# Changes to a minibinder against a DUF2746 domain-containing protein

The target is a DUF2746 domain-containing protein with the sequence: MNQAWLTVAGTCLTVAGVIATAWLTYRGSRTAAAIQAEPNQRAADLAAFKEIRDDMQKELDETKAELRSLRSLVRSFAGYVGELTSQMRLHRIEPPAPPDRVAEYNRTGV

The starting minibinder has the sequence: SDFDFEGMTPPELMQIMKEAIAEAQELLEELSELDPGDEEERQRIIERILELLDMVAQAQAQFQEVMDEMQ

Backbone model:
């Protein structure tokens, strides 16, 4: 049993809640802005919309950074597995065949 | 390989990304704890991690596409 799983579930719910709230706020702001014609009100609505979009872009950028970090770790483990595979063959032990996705990764690096 | 994300909202896509990242992080932790002799299990864990990272990358692309349409 992993305490990390409880942390993962809590984090996912919090992030989804933030995004859902921002997206629903965006939809509500769009509707209100479309009805109202006053320049000062429209400027305030545009500023709020921009902030929501910036928040969503920030969240996306954070996941991109996490993906890059995870890809780096996978590359290190793949290198280690390659070394283990070579050692198994040197000792005349046939290593298990990699699954298709892993074989593709070994060939292409992605 | 290909995931069908068409029609999903930004919150749904973000939830998919975060859940997949979290599972991949958990699997990387399990990978670091494996004994050297567990090569079949190691390959299976790496396969799942790679599938999760592919899912994140594709969900990110769809999220960006939806954001571009909002402009």

All structures and binding outcomes described here are computed rather than measured.

## Round 1: Leu31→Met

Leu31, in the binder's first helix, rests against target Phe77 and is changed to methionine. Versus the starting design, the variant is predicted to bind about equally well. Met31 meets the same ring, suggesting that either hydrophobic side chain can cover it. The starting sequence remains the working design.

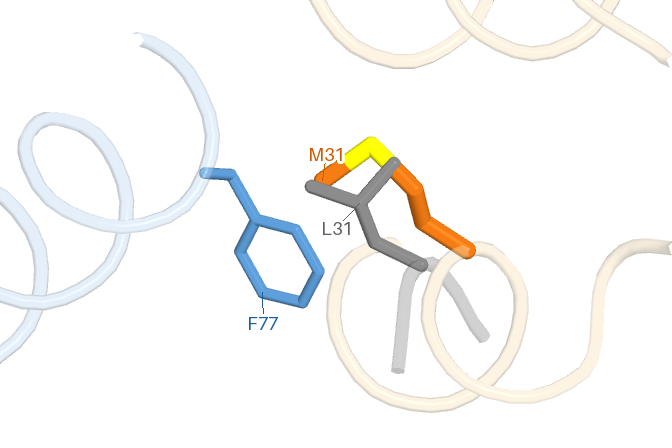
Leu31→Met beside target Phe77, with the old side chain in gray, the new one in orange and the target in blue. The close-ups each come from a single predicted structure, whose polar contacts are dashed; the text counts only contacts that most of the models share.

## Round 2: Ser32→Ala

The binder's neighboring Ser32, which also touches target Phe77, becomes alanine. The change can be called neutral for predicted binding. Ala32 keeps the contact, so the serine hydroxyl appears to add little. The change is not kept.

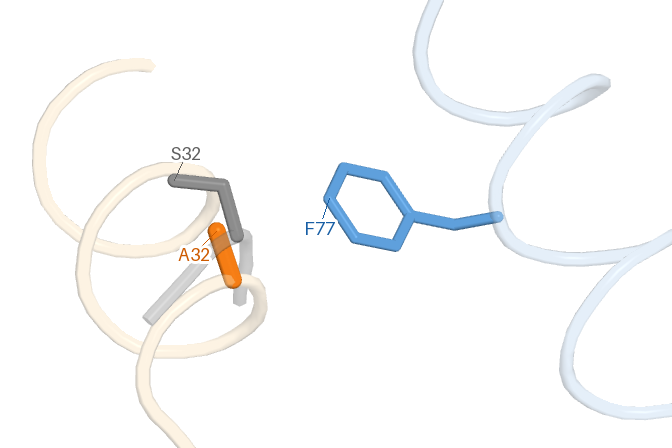
Ser32→Ala beside target Phe77.

## Round 3: Met14→Ala and Gln60→Met

Binder Met14, in the first helix, lies against target Val15, Ile19, Glu59 and Thr63. Binder Gln60, in the second, contacts target Leu60 and Lys64 and hydrogen-bonds to target Thr63, including its backbone. Predicted affinity after the two changes stands below that of the working design.

The binder adopts a different pose, with Ala14 grazing target Ile52 and Met56, and Met60 meeting target Arg53, Met56 and Gln57. Alanine lacks methionine's reach, and methionine cannot reproduce an amide's hydrogen bonds. Either loss could be responsible, and both changes are discarded.

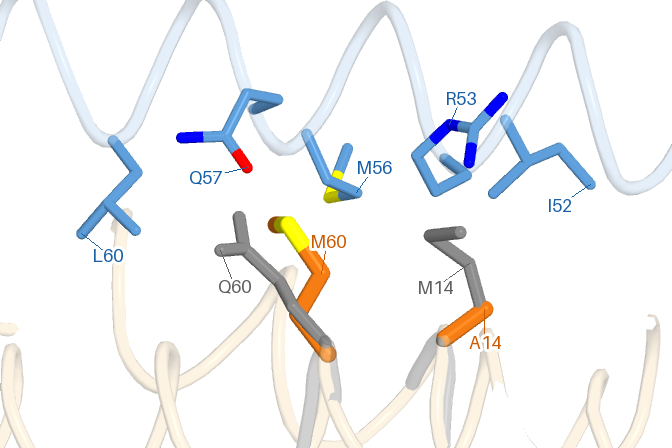
Met14→Ala and Gln60→Met, with target Ile52, Arg53, Met56, Gln57 and Leu60.

## Round 4: Glu19→Asp

Glu19, in the binder's first helix, only brushes target Cys12. With aspartate introduced, the computed affinity holds steady. The shorter acid has no lasting target contact, while binder Phe63 gains one with target Ile19. The position seems peripheral, and glutamate stays.

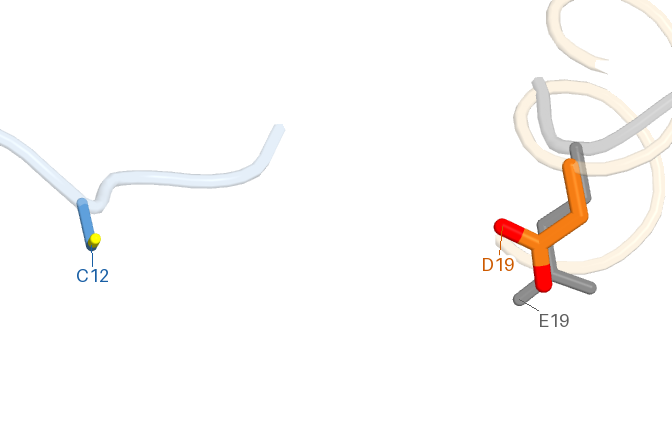
Glu19→Asp near target Cys12.

## Round 5: Glu47→Ala

Glu47, in the binder's second helix, sits against target Pro99 and is trimmed to alanine. Versus the working design, the variant is predicted to bind better.

Ala47 touches the same proline, so the contacts alone do not explain the gain. One possibility is that a methyl group suits this nonpolar ring without the cost of drawing a carboxylate out of water. Alanine also favors helix formation. Ala47 enters the working design.

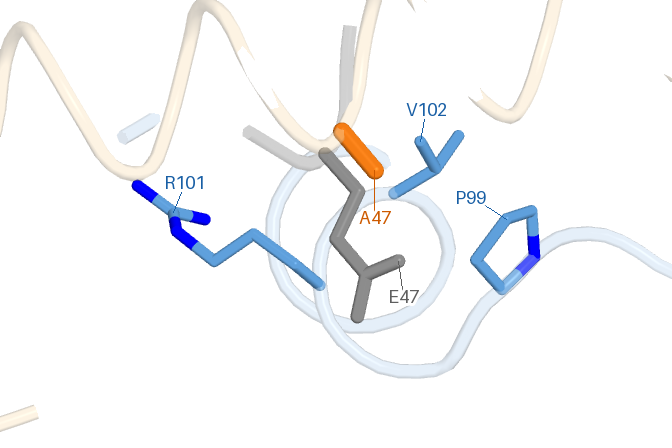
Glu47→Ala with target Pro99, Arg101 and Val102.

## Round 6: Gln43→Asn and Val56→Ile

In the binder's second helix, Gln43 lies along the target loop at Pro98 and Pro99, and Val56 contacts target Leu67. The pair amounts to a large loss for predicted binding.

The pose shifts, neither new residue holds a stable contact, and binder Leu50 parts from target Val74. Asparagine may be too short to reach the loop, or isoleucine too bulky for its site, but their effects cannot be separated. Neither is retained.

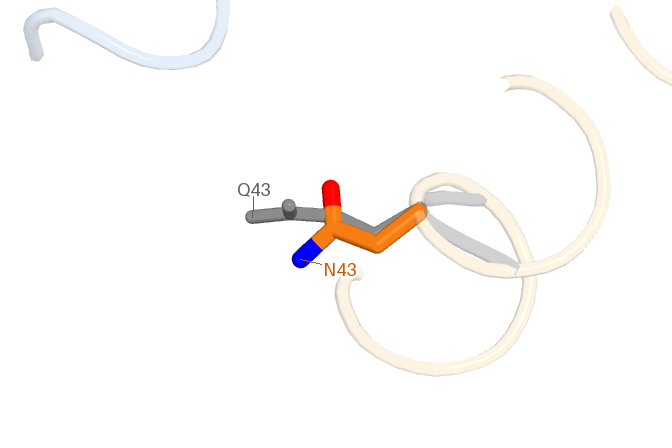
Gln43→Asn in the binder, shown in close-up.

## Round 7: Pro10→Leu

Pro10 begins the binder's first helix and leans on target Trp23. Predicted affinity after the change to leucine stands far below that of the working design.

The variant cannot be placed reliably on the target, so its contacts are unknown. Proline's rigid ring may both define the start of the helix and fit against tryptophan in a way that flexible leucine cannot. Proline stays.

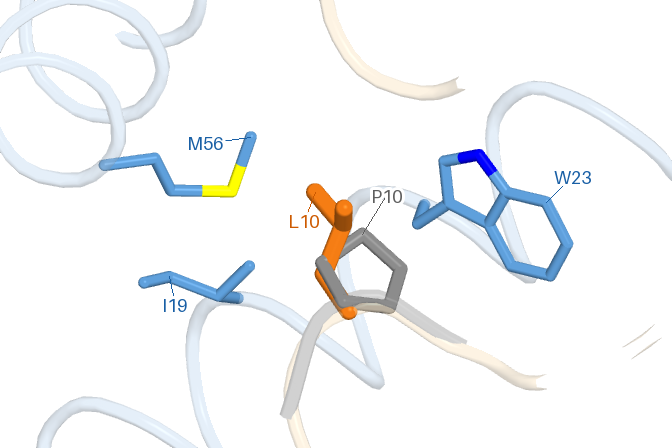
Pro10→Leu, overlaid on the earlier pose, with target Ile19, Trp23 and Met56.

## Round 8: Glu39→Val and Phe63→Lys

Toward opposite ends of the binder's second helix, Glu39 touches target Pro96 and Phe63 covers target Met56 and Leu60. With valine and lysine introduced, the predicted affinity rises.

Val39 keeps target Pro96 and adds target Leu84, plausibly because a branched hydrocarbon suits this nonpolar patch better than an acid does. Lys63 retains only target Leu60. Elsewhere, binder Arg42 gains contact with target Tyr80, and binder Gln64 forms hydrogen bonds to target Gln57 and Lys64, while binder Pro11 leaves target Ala16 and Ile19. The gain cannot be assigned to either change alone, and both are carried forward with Ala47.

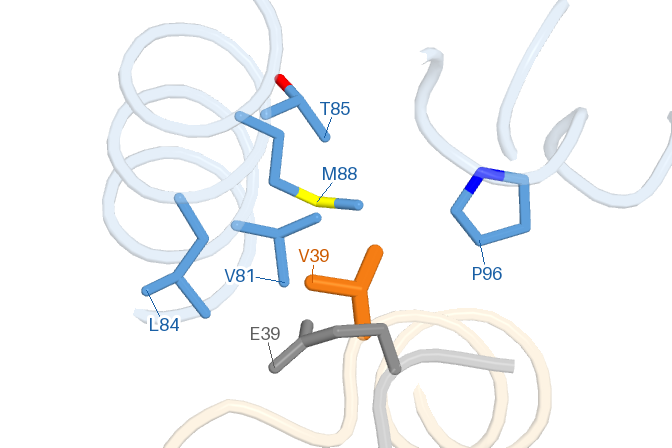
Glu39→Val with target Val81, Leu84, Thr85, Met88 and Pro96.

## Round 9: Lys18→Leu and Ile46→Trp

Lys18, in the binder's first helix, forms a salt bridge with target Glu59, and Ile46, in its second, sits between target Phe77 and Val102. Versus the working design, the double variant is predicted to bind far worse.

No dependable pose emerges. Leucine cannot form the salt bridge, and tryptophan may overfill the space that isoleucine occupies, so either could be the cause. Both are dropped.

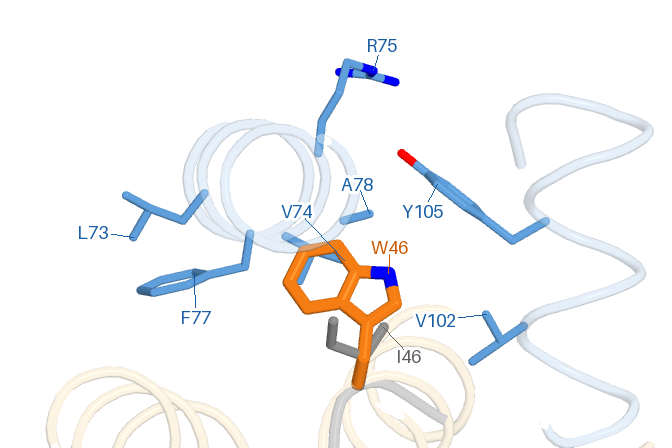
Ile46→Trp, overlaid on the earlier pose, with target residues including Val74, Phe77, Ala78 and Val102.

## Round 10: Arg44→Glu and Leu50→Lys

In the binder's second helix, Arg44 skims target Pro99, whereas Leu50 nestles among target Val74, Arg101, Val102 and Tyr105. Together the changes count as a heavy loss for predicted binding.

The binder settles in another pose, where neither new side chain maintains a target contact. Lysine would bring a positive charge into a largely hydrophobic site beside an arginine, a likely penalty, although the charge reversal at binder position 44 may contribute. The working design is unchanged.

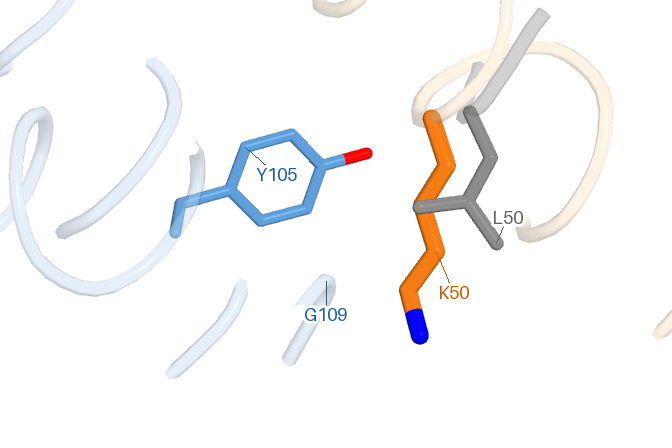
Leu50→Lys with target Tyr105 and Gly109.

## Round 11: Leu31→Ile and Ser32→Thr

Binder Leu31 and Ser32, both against target Phe77, receive β-branched replacements. Computed affinity after these changes stands about level with that of the working design.

Ile31 keeps the ring contact, but Thr32 scarcely makes it. The backbone of binder Pro36 gains a hydrogen bond to target Tyr80, and binder Gln43 reaches target Val81. Small gains and losses may cancel, and the pair is not adopted.

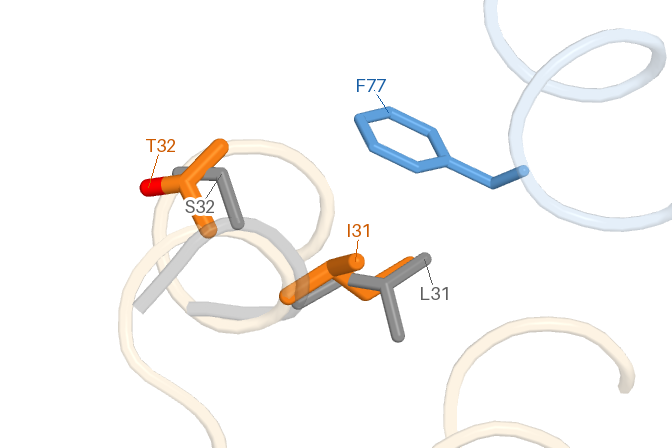
Leu31→Ile and Ser32→Thr beside target Phe77.

## Round 12: Val39→Ala and Ile46→Glu

Binder Val39 contacts target Leu84 and Pro96, and binder Ile46 contacts target Phe77 and Val102. With alanine and glutamate introduced, the predicted affinity falls steeply.

The complex is too uncertain for contacts to be assigned. A carboxylate is probably costly in the nonpolar surroundings of binder position 46, and alanine offers less packing surface than valine. Their shares are unresolved, and neither is kept.

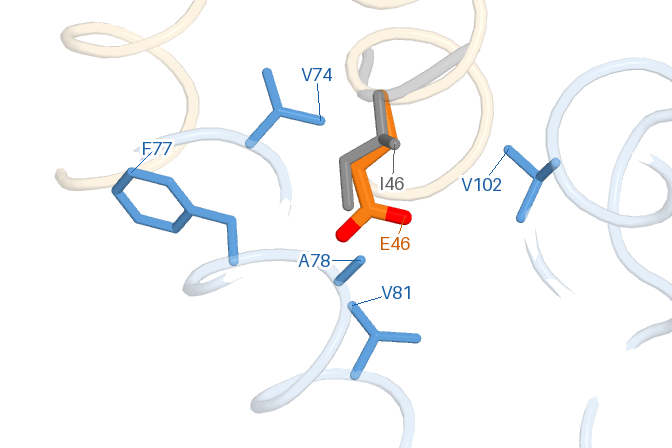
Ile46→Glu, overlaid on the earlier pose, with target Val74, Phe77, Ala78, Val81 and Val102.

## Round 13: Glu40→Gln

Glu40, early in the binder's second helix, touches target Pro96 and is exchanged for its amide. Versus the working design, the variant is expected to bind about equally well.

Gln40 preserves the contact, which suggests that charge matters little here. A distant hydrogen bond from the backbone of binder Met67 to target Arg53 disappears without evident cost. Glutamate is retained.

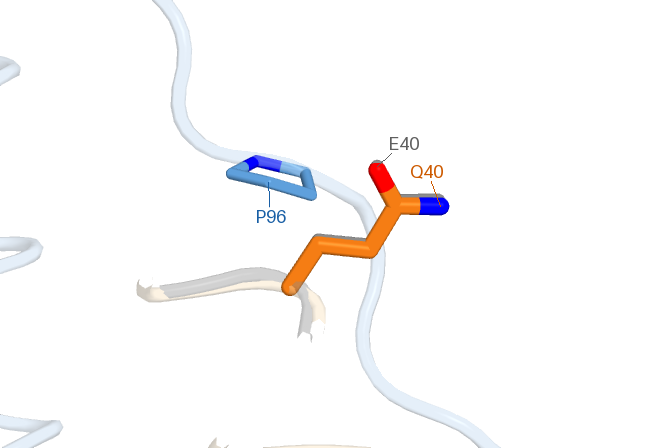
Glu40→Gln beside target Pro96.

## Round 14: Val39→Glu and Ala47→Glu

Binder Val39, against target Leu84 and Pro96, and binder Ala47, against target Pro99, both return to glutamate. This is a major setback for predicted binding.

No trustworthy pose is found, consistent with acids being poorly suited to these two nonpolar sites. The variant differs from the starting design only by Phe63→Lys, so that lysine seems unlikely to help by itself. Val39 and Ala47 remain.

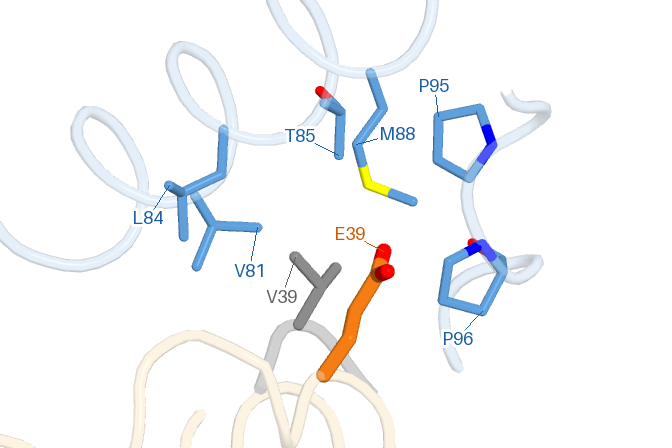
Val39→Glu, overlaid on the earlier pose, with target residues including Leu84, Met88 and Pro96.

## Round 15: Asp2→Asn

Asp2 lies in the binder's N-terminal loop and has no persistent target contact. Predicted affinity after the change to asparagine stands roughly level with that of the working design. Asn2 is equally unengaged, which probably explains why the lost charge makes little difference. The change is set aside.

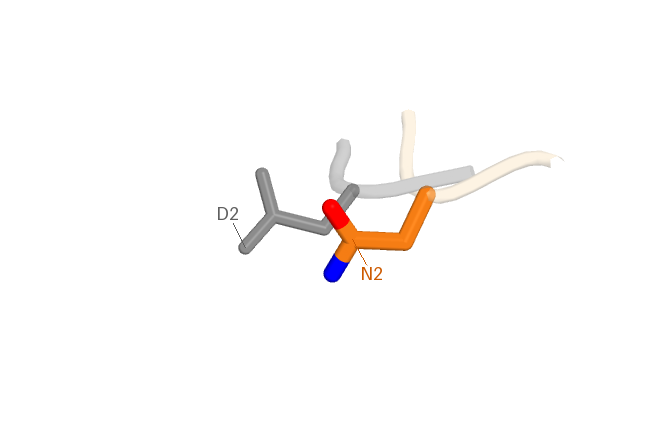
Asp2→Asn in the binder, shown in close-up.

## Round 16: Gln43→Ile

Binder Gln43, against target Pro98 and Pro99, is now changed alone. With isoleucine introduced, the computed affinity falls sharply.

The variant has no well-defined placement. Isoleucine branches close to the backbone and, like the asparagine tried earlier, lacks glutamine's reach. Length and flexibility may therefore matter more here than hydrophobicity. Gln43 stays.

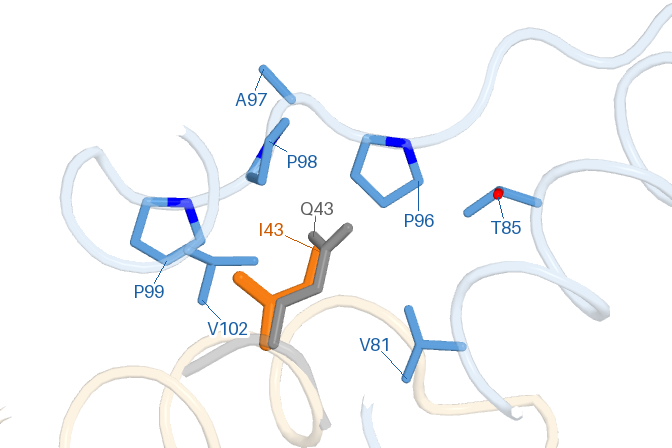
Gln43→Ile, overlaid on the earlier pose, with target residues including Val81, Pro98 and Pro99.

## Round 17: Met17→Gln and Ser32→Ala

In the binder's first helix, Met17 rests on target Leu60 and Ser32 on target Phe77. The pair can be called neutral for predicted binding.

Gln17 only grazes target Thr63, as Ala32 does target Phe77. Binder Lys18 loses its salt bridge, and binder Gln60 leaves target Lys64 and trades a hydrogen bond to the backbone of target Thr63 for one to that of target Leu60. New contacts of binder Pro11 with target Ala20 and binder Met67 with target Leu60 may compensate. Neither change is adopted.

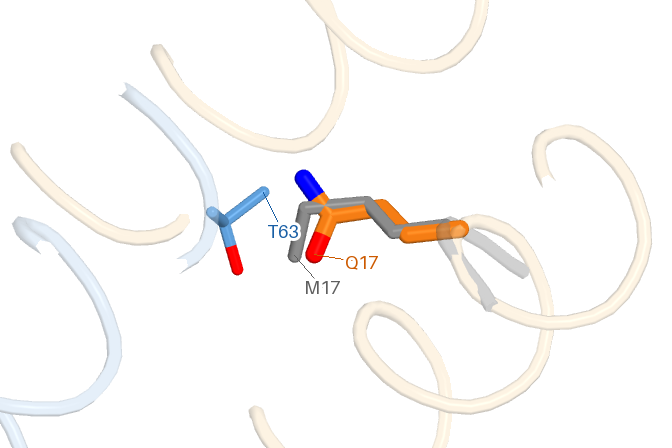
Met17→Gln beside target Thr63.

## Round 18: Leu50→Ile and Lys63→Arg

Binder Leu50 contacts target Val74, Arg101, Val102 and Tyr105, and binder Lys63 contacts target Leu60. Predicted affinity after these two conservative changes stands below that of the working design.

Ile50 loses target Val102, and Arg63 only brushes target Met56 and Leu60. Binder Met17 also leaves target Leu60, while binder Gln60 and Gln64 lose hydrogen bonds to the target's Thr63 backbone and Lys64, respectively. Either isoleucine's branching or arginine's larger head group could loosen the fit, and both are discarded.

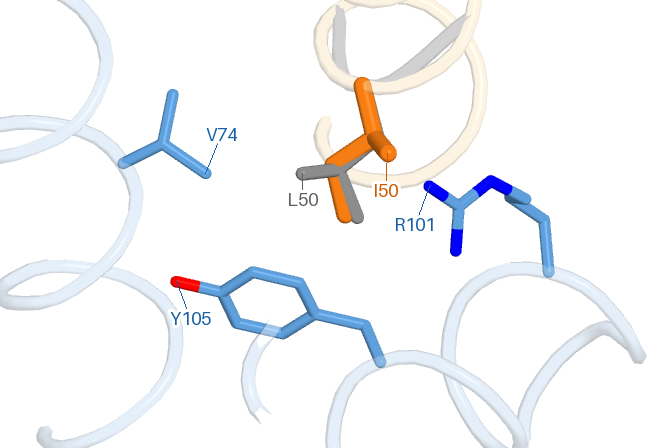
Leu50→Ile with target Val74, Arg101 and Tyr105.

## The resulting design

The best design is that of round 8, which carries Glu39→Val, Glu47→Ala and Phe63→Lys and is predicted to bind far better than the starting design.

Its sequence is: SDFDFEGMTPPELMQIMKEAIAEAQELLEELSELDPGDVEERQRIIARILELLDMVAQAQAQKQEVMDEMQ

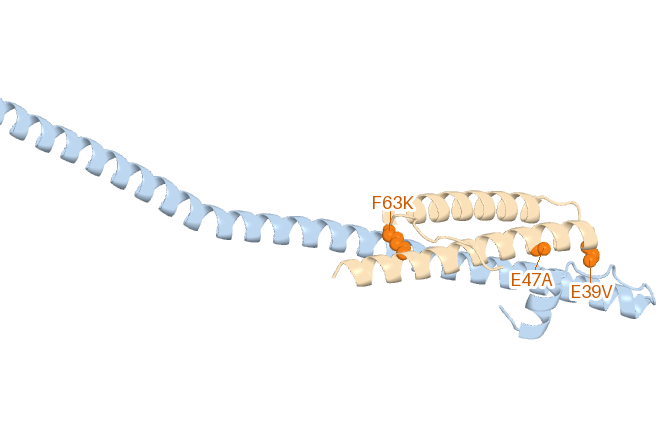
The final complex, with the target in pale blue, the binder in pale orange and the changed side chains Val39, Ala47 and Lys63 as orange spheres.

## What the predictions favor

The binder's second helix carries most of the modelled interface. The predictions favor medium-sized aliphatic residues at its center, with Ile46 against target Phe77 and Val102, Leu50 among target Val74, Val102 and Tyr105, and Leu53 and Val56 continuing along target Leu67. Facing the target's proline-rich loop, they favor compact nonpolar residues at binder positions 39 and 47 and a long, flexible glutamine at 43. Binder Gln60 and Gln64 supply hydrogen bonds, while the untested binder Asp54 and Asp68 pair with target Arg101 and Arg53.

In the binder's first helix, proline is preferred to leucine at position 10, and Met14, Ile21 and Leu28 provide hydrophobic packing. Binder positions 2, 19, 31, 32 and 40 tolerate conservative changes without predicted gain.

The predictions argue most directly against leucine at binder position 10 and isoleucine at 43, and for removing the acid at 47. On the weaker evidence of paired changes, they also disfavor an acid at 39, charge or great bulk at 46, charge or altered branching at 50, and giving up the long side chain at 14 together with the amide at 60.